# Mutating a minibinder against a putative pterin-4-alpha-carbinolamine dehydratase

The starting design was a 94-residue minibinder that laid one strand alongside a strand of its target, a putative pterin-4-alpha-carbinolamine dehydratase from Acidimicrobiia, and rested its second helix on a neighbouring target helix.

Target: MSPDNQRLLSDEEIAAALASSEFSGWARQGDKLCASFKFVDFSEAFGFMSRVALISERLFHHPEWSNVWSEVQIAITNHAAGGITELDLEFARQVNRLS

Starting binder: SRFSPGELEALKRELQRISGDLAAIIQALLSRFGLKFNFDNIPVSEEGLLGTARGAERMADFALAFVDESDEASRTVARERLAEAAAIRERLEQ

Predicted structure:
């Protein structure tokens, strides 16, 4: 992971990243990256959540997230940096690779 | 259907209790994750309840894999809820 994990990304850098298909489903909301994932049932949603938890541990970077039935909502930001950093993009990238 | 609406509603309530107990264990394990579960919207149908029972089994497996071996109380609850979820799943699969 990049040693630049605490540098705030500019609005332009965030927009450029989110235009890439590798971040499909992610959007900026204020200082957070947000996505919602829908599954056929709760069993599949929990399987996904378990894998996201493992990504969070490997990156030592933890989202705000919630589950209602077959849907999972994820929001992530770098609280120490005060906004969106490369670490947040790497988290979103790895989560998208689970699908 | 092999189940009356009243039976399906009773199974939903049991699965809400089972999943809630497991969620408490998982939320304690992952306390820094800010994870919140909501089981109010379980579909009251054989398919919805089956998916929920299978999900509860996955939750129990996760808890048993990650709860410290010395935490006998949490491990006992997870094993009991696993057995209960499995029994409901088996009823719904038949």
């Amino acid at each position: 992971m990049s040693p630049d994990n605490q540098r705030l990304l500019s609005d332009e850098e965030i927009a450029a990243a989110l235009a890439s298909s590798e971040f499909s489903g992610w959007a900026r909301q204020g200082d957070k990256l947000c996505a919602s994932f829908k599954f056929v049932d709760f069993s599949e949603a929990f399987g996904f959540m378990s894998r996201v938890a493992l990504i969070s541990e490997r990156l030592f970077h933890h989202p705000e997230w919630s589950n209602v039935w077959s849907e999972v909502q994820i929001a992530i930001t770098n609280h120490a940096a005060g906004g969106i950093t490369e670490l947040d993009l790497e988290f979103a990238r790895q989560v998208n690779r689970l699908s | 259907s092999r189940f009356s609406p009243g039976e399906l509603e009773a199974l939903k309530r049991e699965l809400q209790r089972i999943s809630g107990d497991l969620a408490a264990i998982i939320q304690a394990l992952l306390s820094r994750f800010g994870l919140k579960f909501n089981f109010d919207n379980i579909p009251v149908s054989e398919e919805g309840l089956l998916g929920t029972a299978r999900g509860a089994e996955r939750m129990a497996d996760f808890a048993l894999a990650f709860v410290d071996e010395s935490d006998e109380a949490s491990r006992t609850v997870a094993r009991e809820r696993l057995a209960e979820a499995a029994a409901i799943r088996e009823r719904l699969e038949q």

Binder K36 and N38 paired through backbone hydrogen bonds with target W65 and N67. Beside that seam, binder I26, F37, F39, M59 and F62 covered an aromatic patch formed by target F42 and F46, while binder R58 hydrogen-bonded to target S43 and made a salt bridge with E44. In the loop before the binder's strand, R32 and F33 lay against target E57 and H62.

Every structure and every effect on binding described here was predicted computationally, not measured. Each design was made from the best one so far, the incumbent, and compared with it.

## M59→F

M59→F, in the binder's second helix, ranked far lower than the starting design. Methionine had lain against target F42 and F46; with phenylalanine, the binder could not be placed reliably. An aromatic patch might seem to invite another ring, but this space probably suited a slimmer, more flexible side chain.

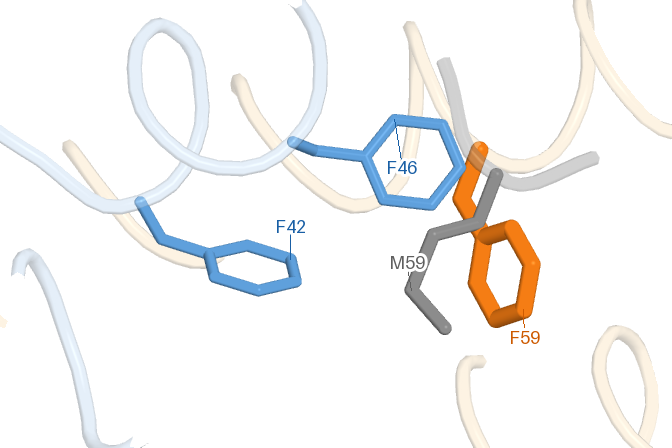
Binder M59→F beside target F42 and F46, with the old side chain gray, the new one orange and target residues blue. In every panel, a dashed line is a polar contact in that particular model; the text goes by what most predictions agree on, which may be fewer bonds.

## F33→S

The loop mutation F33→S ranked far higher and became the incumbent. Phenylalanine had touched target A53, S56, E57, H62 and W65, whereas serine kept only W65. Binder R32 also gave up its salt bridge with target E57 and gained contact with F60. The ring may have been crowding this corner, so that a small polar residue let the loop settle better.

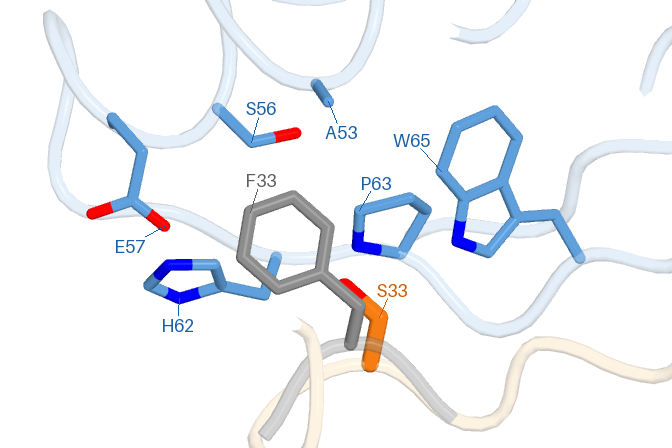
Binder F33→S among target A53, S56, E57, H62 and W65.

## L35→K

L35→K, on the binder's strand, was expected to hurt binding greatly. Lysine still met target W65, as leucine had, but binder S33 lost its contact with that tryptophan and binder K36 lost its backbone bond to it. A charge in this hydrophobic spot apparently loosened one end of the strand pairing.

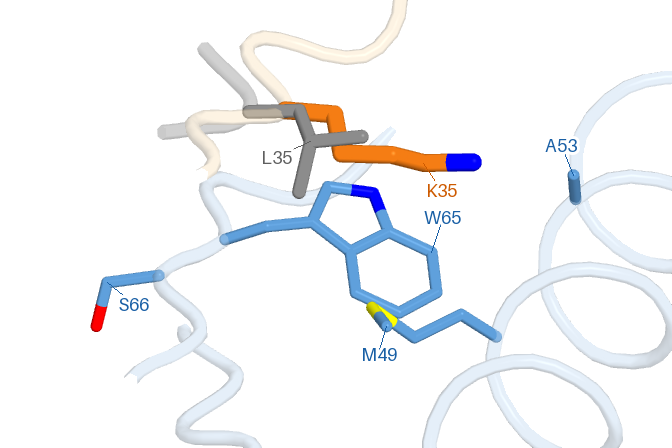
Binder L35→K near target M49, A53 and W65.

## I26→N and S33→V

Combining I26→N in the first helix with S33→V in the loop gave a design that ranked far lower. Asparagine scarcely reached target F46, which isoleucine had covered. Valine kept target W65, adding a backbone hydrogen bond to it and contact with A53. Binder R32 swapped target F60 for E57 again, and binder G51 lost its backbone bond to target S43. Either uncovering the aromatic patch or enlarging the loop residue could have been responsible.

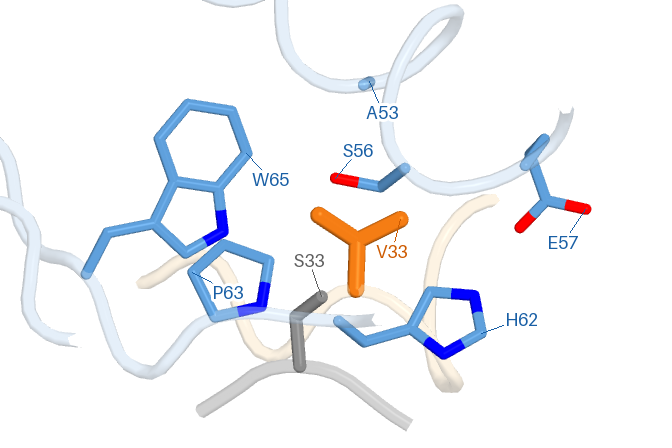
Binder S33→V near target A53, H62 and W65.

## K36→R and A56→I

With K36→R on the strand and A56→I in the second helix, the design ranked lower. Arginine preserved the backbone bonds to target W65 and N67, and isoleucine, like alanine, only grazed target F42. Binder R58 lost its salt bridge with target E44, but the contacts did not show which mutation was costly.

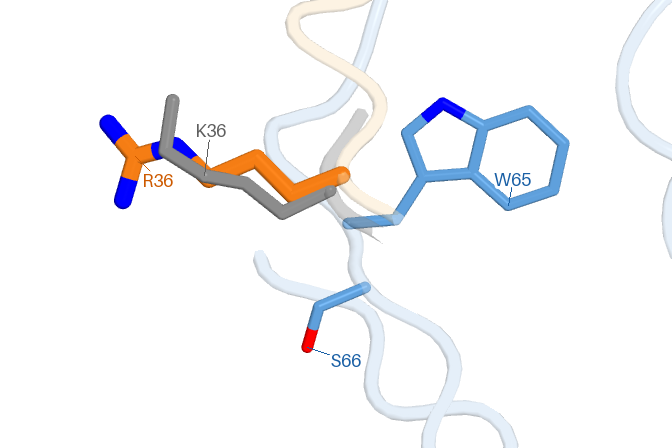
Binder K36→R beside target W65 and S66.

## S33→Q and G55→Y

S33→Q in the loop and G55→Y in the second helix were together expected to hurt severely. Serine had touched target W65, and glycine had sat just off target F42, S43 and F46. No dependable arrangement emerged for the new complex. Tyrosine may have wedged the helices apart, although glutamine could also have crowded the loop.

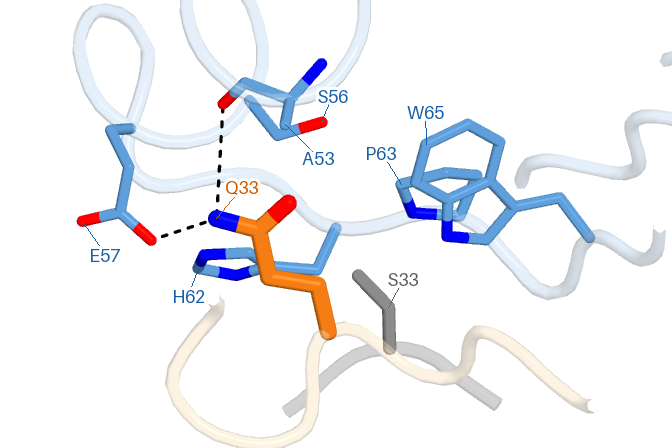
Binder S33→Q near target E57, H62, P63 and W65.

## G34→P

G34→P, just before the binder's strand, ranked higher and was carried forward. Glycine had made a backbone hydrogen bond with target P63; proline instead bonded to the backbone of W65 and leaned on E64. Proline restricts backbone rotation while its carbonyl can still accept a hydrogen bond, so it plausibly held the loop in a shape that led into the strand pairing.

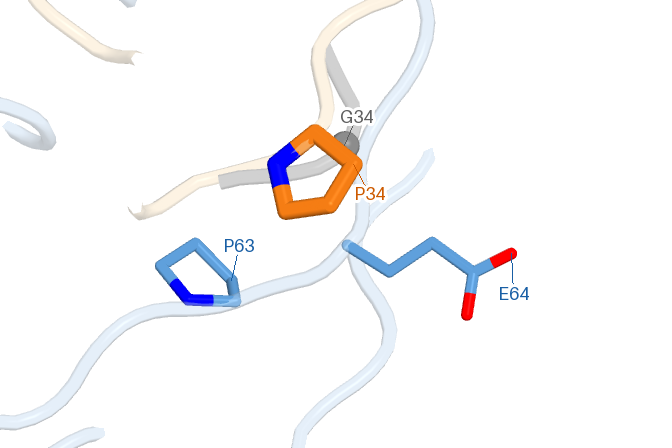
Binder G34→P beside target P63 and E64.

## A56→F

A56→F in the second helix left the ranking essentially unchanged and was not kept. The ring reached target F42, which alanine had only brushed. Binder L35 gained contact with target M49, and binder T52 a hydrogen bond to target W69. Against that, binder N41 left target V68 and binder R58 lost its salt bridge with target E44, so gains and losses may have cancelled.

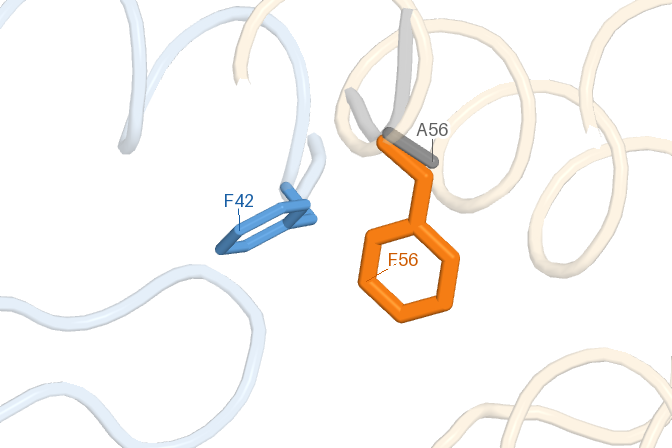
Binder A56→F beside target F42.

## K36→R and N41→K

K36→R, this time paired with N41→K in the loop after the strand, was expected to help, and both mutations entered the incumbent. Binder position 36 still paired with target W65 and N67 and touched S66, while binder position 41 still lay on target V68. These unchanged contacts did not explain the gain, and neither mutation was tested alone.

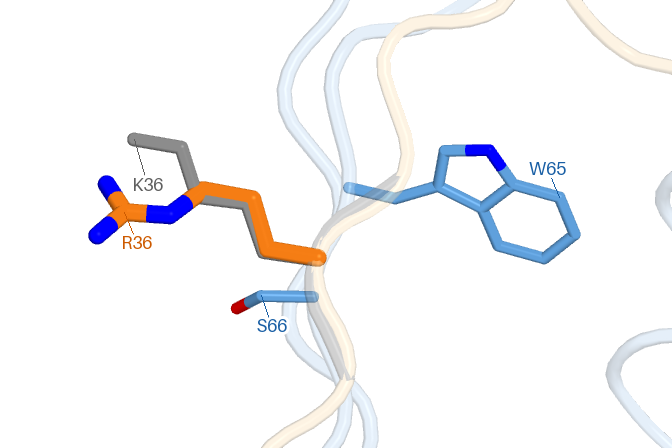
Binder K36→R alongside target W65 and S66.

## N38→Y and F39→W

Introducing N38→Y on the strand and F39→W just beyond it lowered the ranking. Tyrosine retained the backbone bond to target N67 and the contact with V68, and added S66. Tryptophan sat on target F42 as phenylalanine had. No contact was lost, so the cause was unclear; the larger rings may simply have fitted less comfortably.

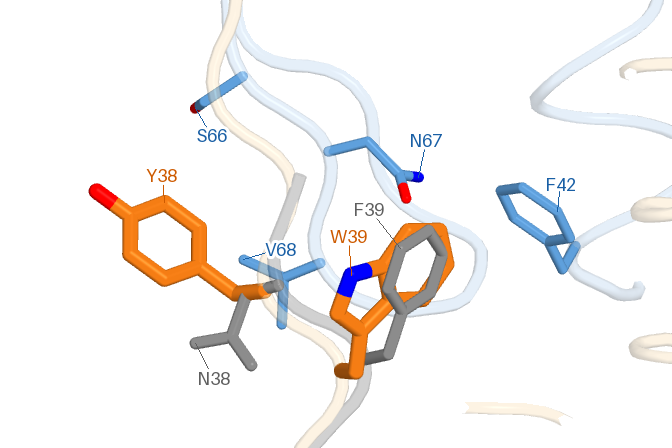
Binder N38→Y and F39→W with target F42, S66, N67 and V68.

## R32→Y and T52→L

The design with R32→Y in the loop and T52→L in the second helix ranked lower. Tyrosine kept target H62 but lost F60. Leucine settled on target F42, where threonine had only skimmed F42 and W69. Binder S33 traded its packing against target P63 and W65 for hydrogen bonds to them and contact with H62. The cost could not be assigned to either mutation.

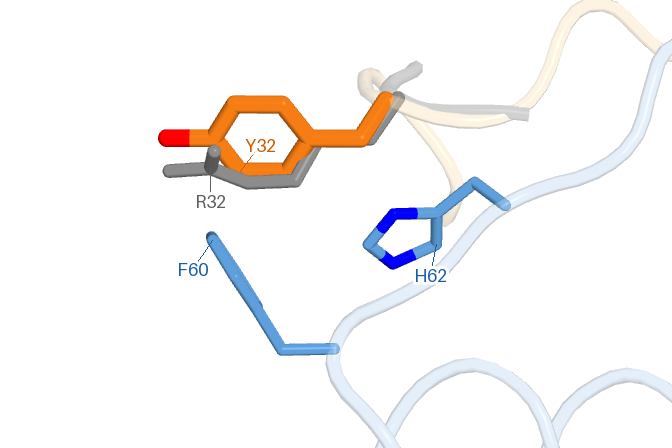
Binder R32→Y beside target F60 and H62.

## G55→N

On its own, G55→N in the second helix ranked far lower. Glycine had made only glancing contact with target F42, S43 and F46, yet replacing it left the binder without a trustworthy placement. Its value probably lay in having no side chain, which would let the two helices approach closely.

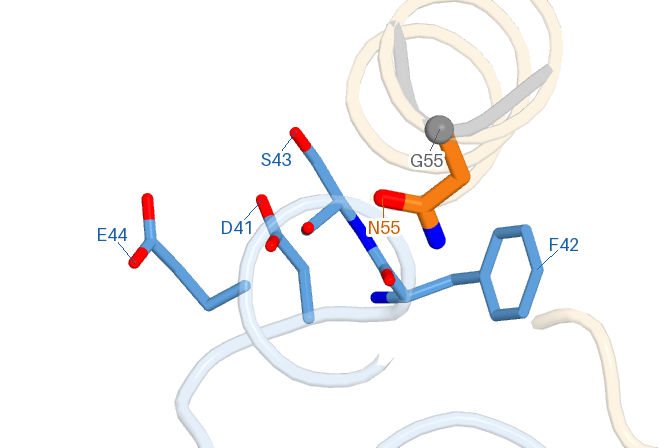
Binder G55→N, laid onto the earlier design's pose, near target D41, F42, S43 and E44.

## F39→M and M59→I

F39→M after the strand and M59→I in the second helix were expected to hurt considerably. Unlike phenylalanine, the new methionine had no lasting contact with target F42, although isoleucine still met F42 and F46. Losses elsewhere included binder I26 on target F46 and the bond from binder G51 to target S43, while binder R32 regained target E57. Both replacements were hydrophobic, which suggested that shape mattered on this patch too.

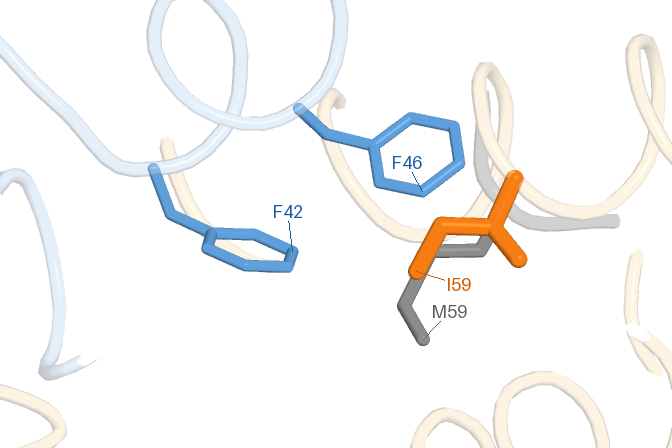
Binder M59→I beside target F42 and F46.

## P43→V and G55→Y

Pairing the loop mutation P43→V with G55→Y in the second helix sent the ranking far lower. Proline had rested on target W69 and glycine had faced the target helix; the variant yielded no credible binding geometry. The result fitted a need for glycine at binder position 55, but left the effect of valine unknown.

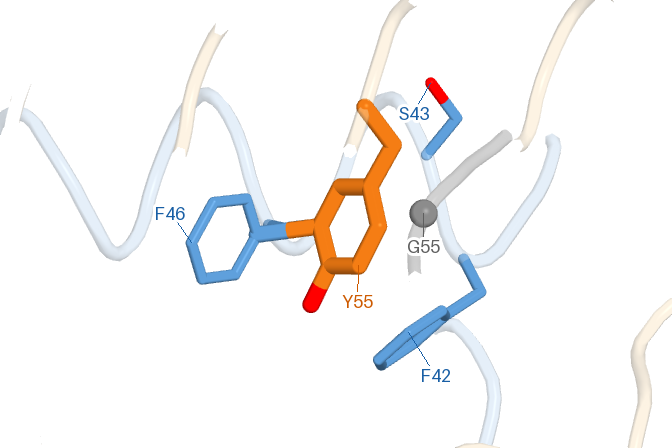
Binder G55→Y near target F42, S43 and F46.

## R32→H

R32→H in the loop ranked about level with the incumbent, which stayed in place. Histidine held target H62 and lost F60, and binder S33 rearranged as it had with R32→Y. Those shared changes were therefore unlikely to explain the earlier drop, leaving T52→L or the larger tyrosine as possible causes.

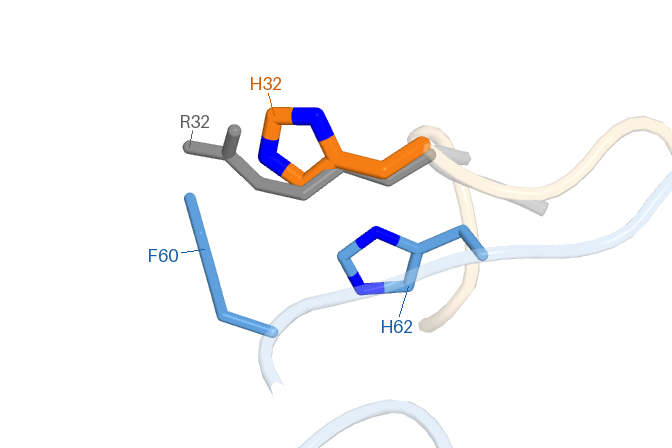
Binder R32→H beside target F60 and H62.

## R58→F and M59→E

The adjacent second-helix mutations R58→F and M59→E together ranked far lower. Phenylalanine touched target F46 and G47 but could not reproduce arginine's hydrogen bonds to S43 or its salt bridge with E44. Glutamate took methionine's place against target F42 and F46, putting a charge on a nonpolar surface. Both changes looked unfavourable, though their effects were not separated.

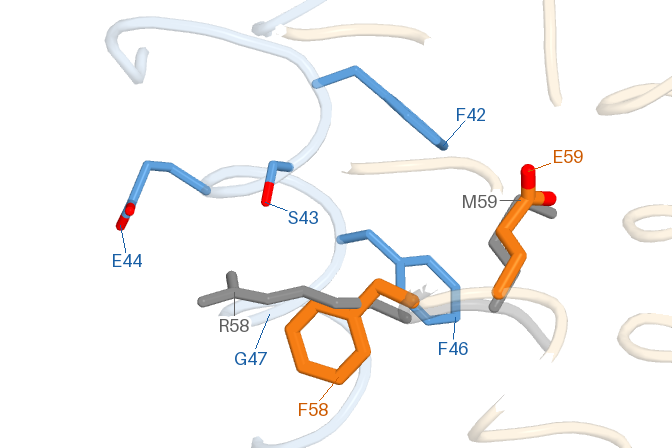
Binder R58→F and M59→E with target F42, S43, E44, F46 and G47.

## L30→R and I42→W

L30→R and I42→W, in the loops flanking the strand, were expected to hurt substantially. Arginine kept leucine's contact with target A53 and added a salt bridge to E57. Tryptophan engaged target F42 and W69, where isoleucine had hardly reached W69. Meanwhile binder R32 lost target H62, and binder S33 shifted toward hydrogen bonding. The added bulk may have displaced the loops, outweighing the new contacts.

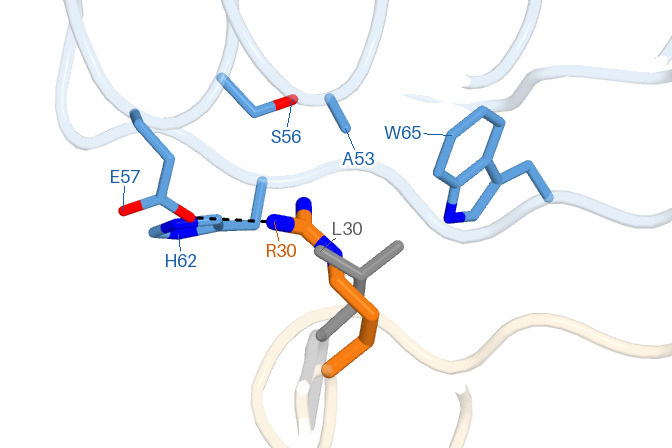
Binder L30→R near target A53, S56, E57 and H62.

## The design carrying F33→S, G34→P, K36→R and N41→K

The best design overall combined these four mutations. It ranked far higher than the start, and its interface was predicted with confidence.

Final binder: SRFSPGELEALKRELQRISGDLAAIIQALLSRSPLRFNFDKIPVSEEGLLGTARGAERMADFALAFVDESDEASRTVARERLAEAAAIRERLEQ

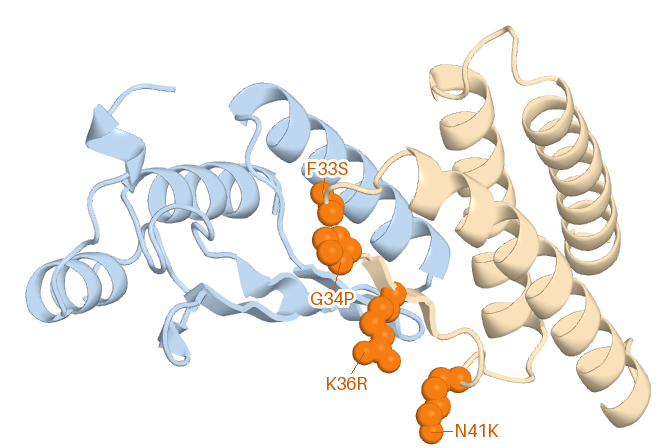
The whole final complex, with the target pale blue, the binder pale orange and side chains that differ from the start as orange spheres.

## What this target wants from a binder

The predictions favoured a binder strand paired with target W65 and N67 through the backbones of binder positions 34, 36 and 38. Leading into it, they preferred a small serine at 33, proline at 34 and hydrophobic leucine at 35. Arginine at 36 and lysine at 41 were favoured as a pair, while position 32 accepted arginine or histidine.

Over target F42 and F46, the favoured designs kept a fitted hydrophobic cover of binder I26, F37, F39, M59 and F62. They also kept glycine at binder position 55, where the helices met, and arginine at 58 to engage target S43 and E44.

The predictions argued against a side chain at binder position 55, phenylalanine at 33 or 59, and lysine at 35. Less directly, paired mutations cautioned against polar or charged residues on the aromatic patch. Extra contacts were a poor guide: several bulkier designs touched more of the target without ranking higher, and the largest predicted gain came from making a side chain smaller.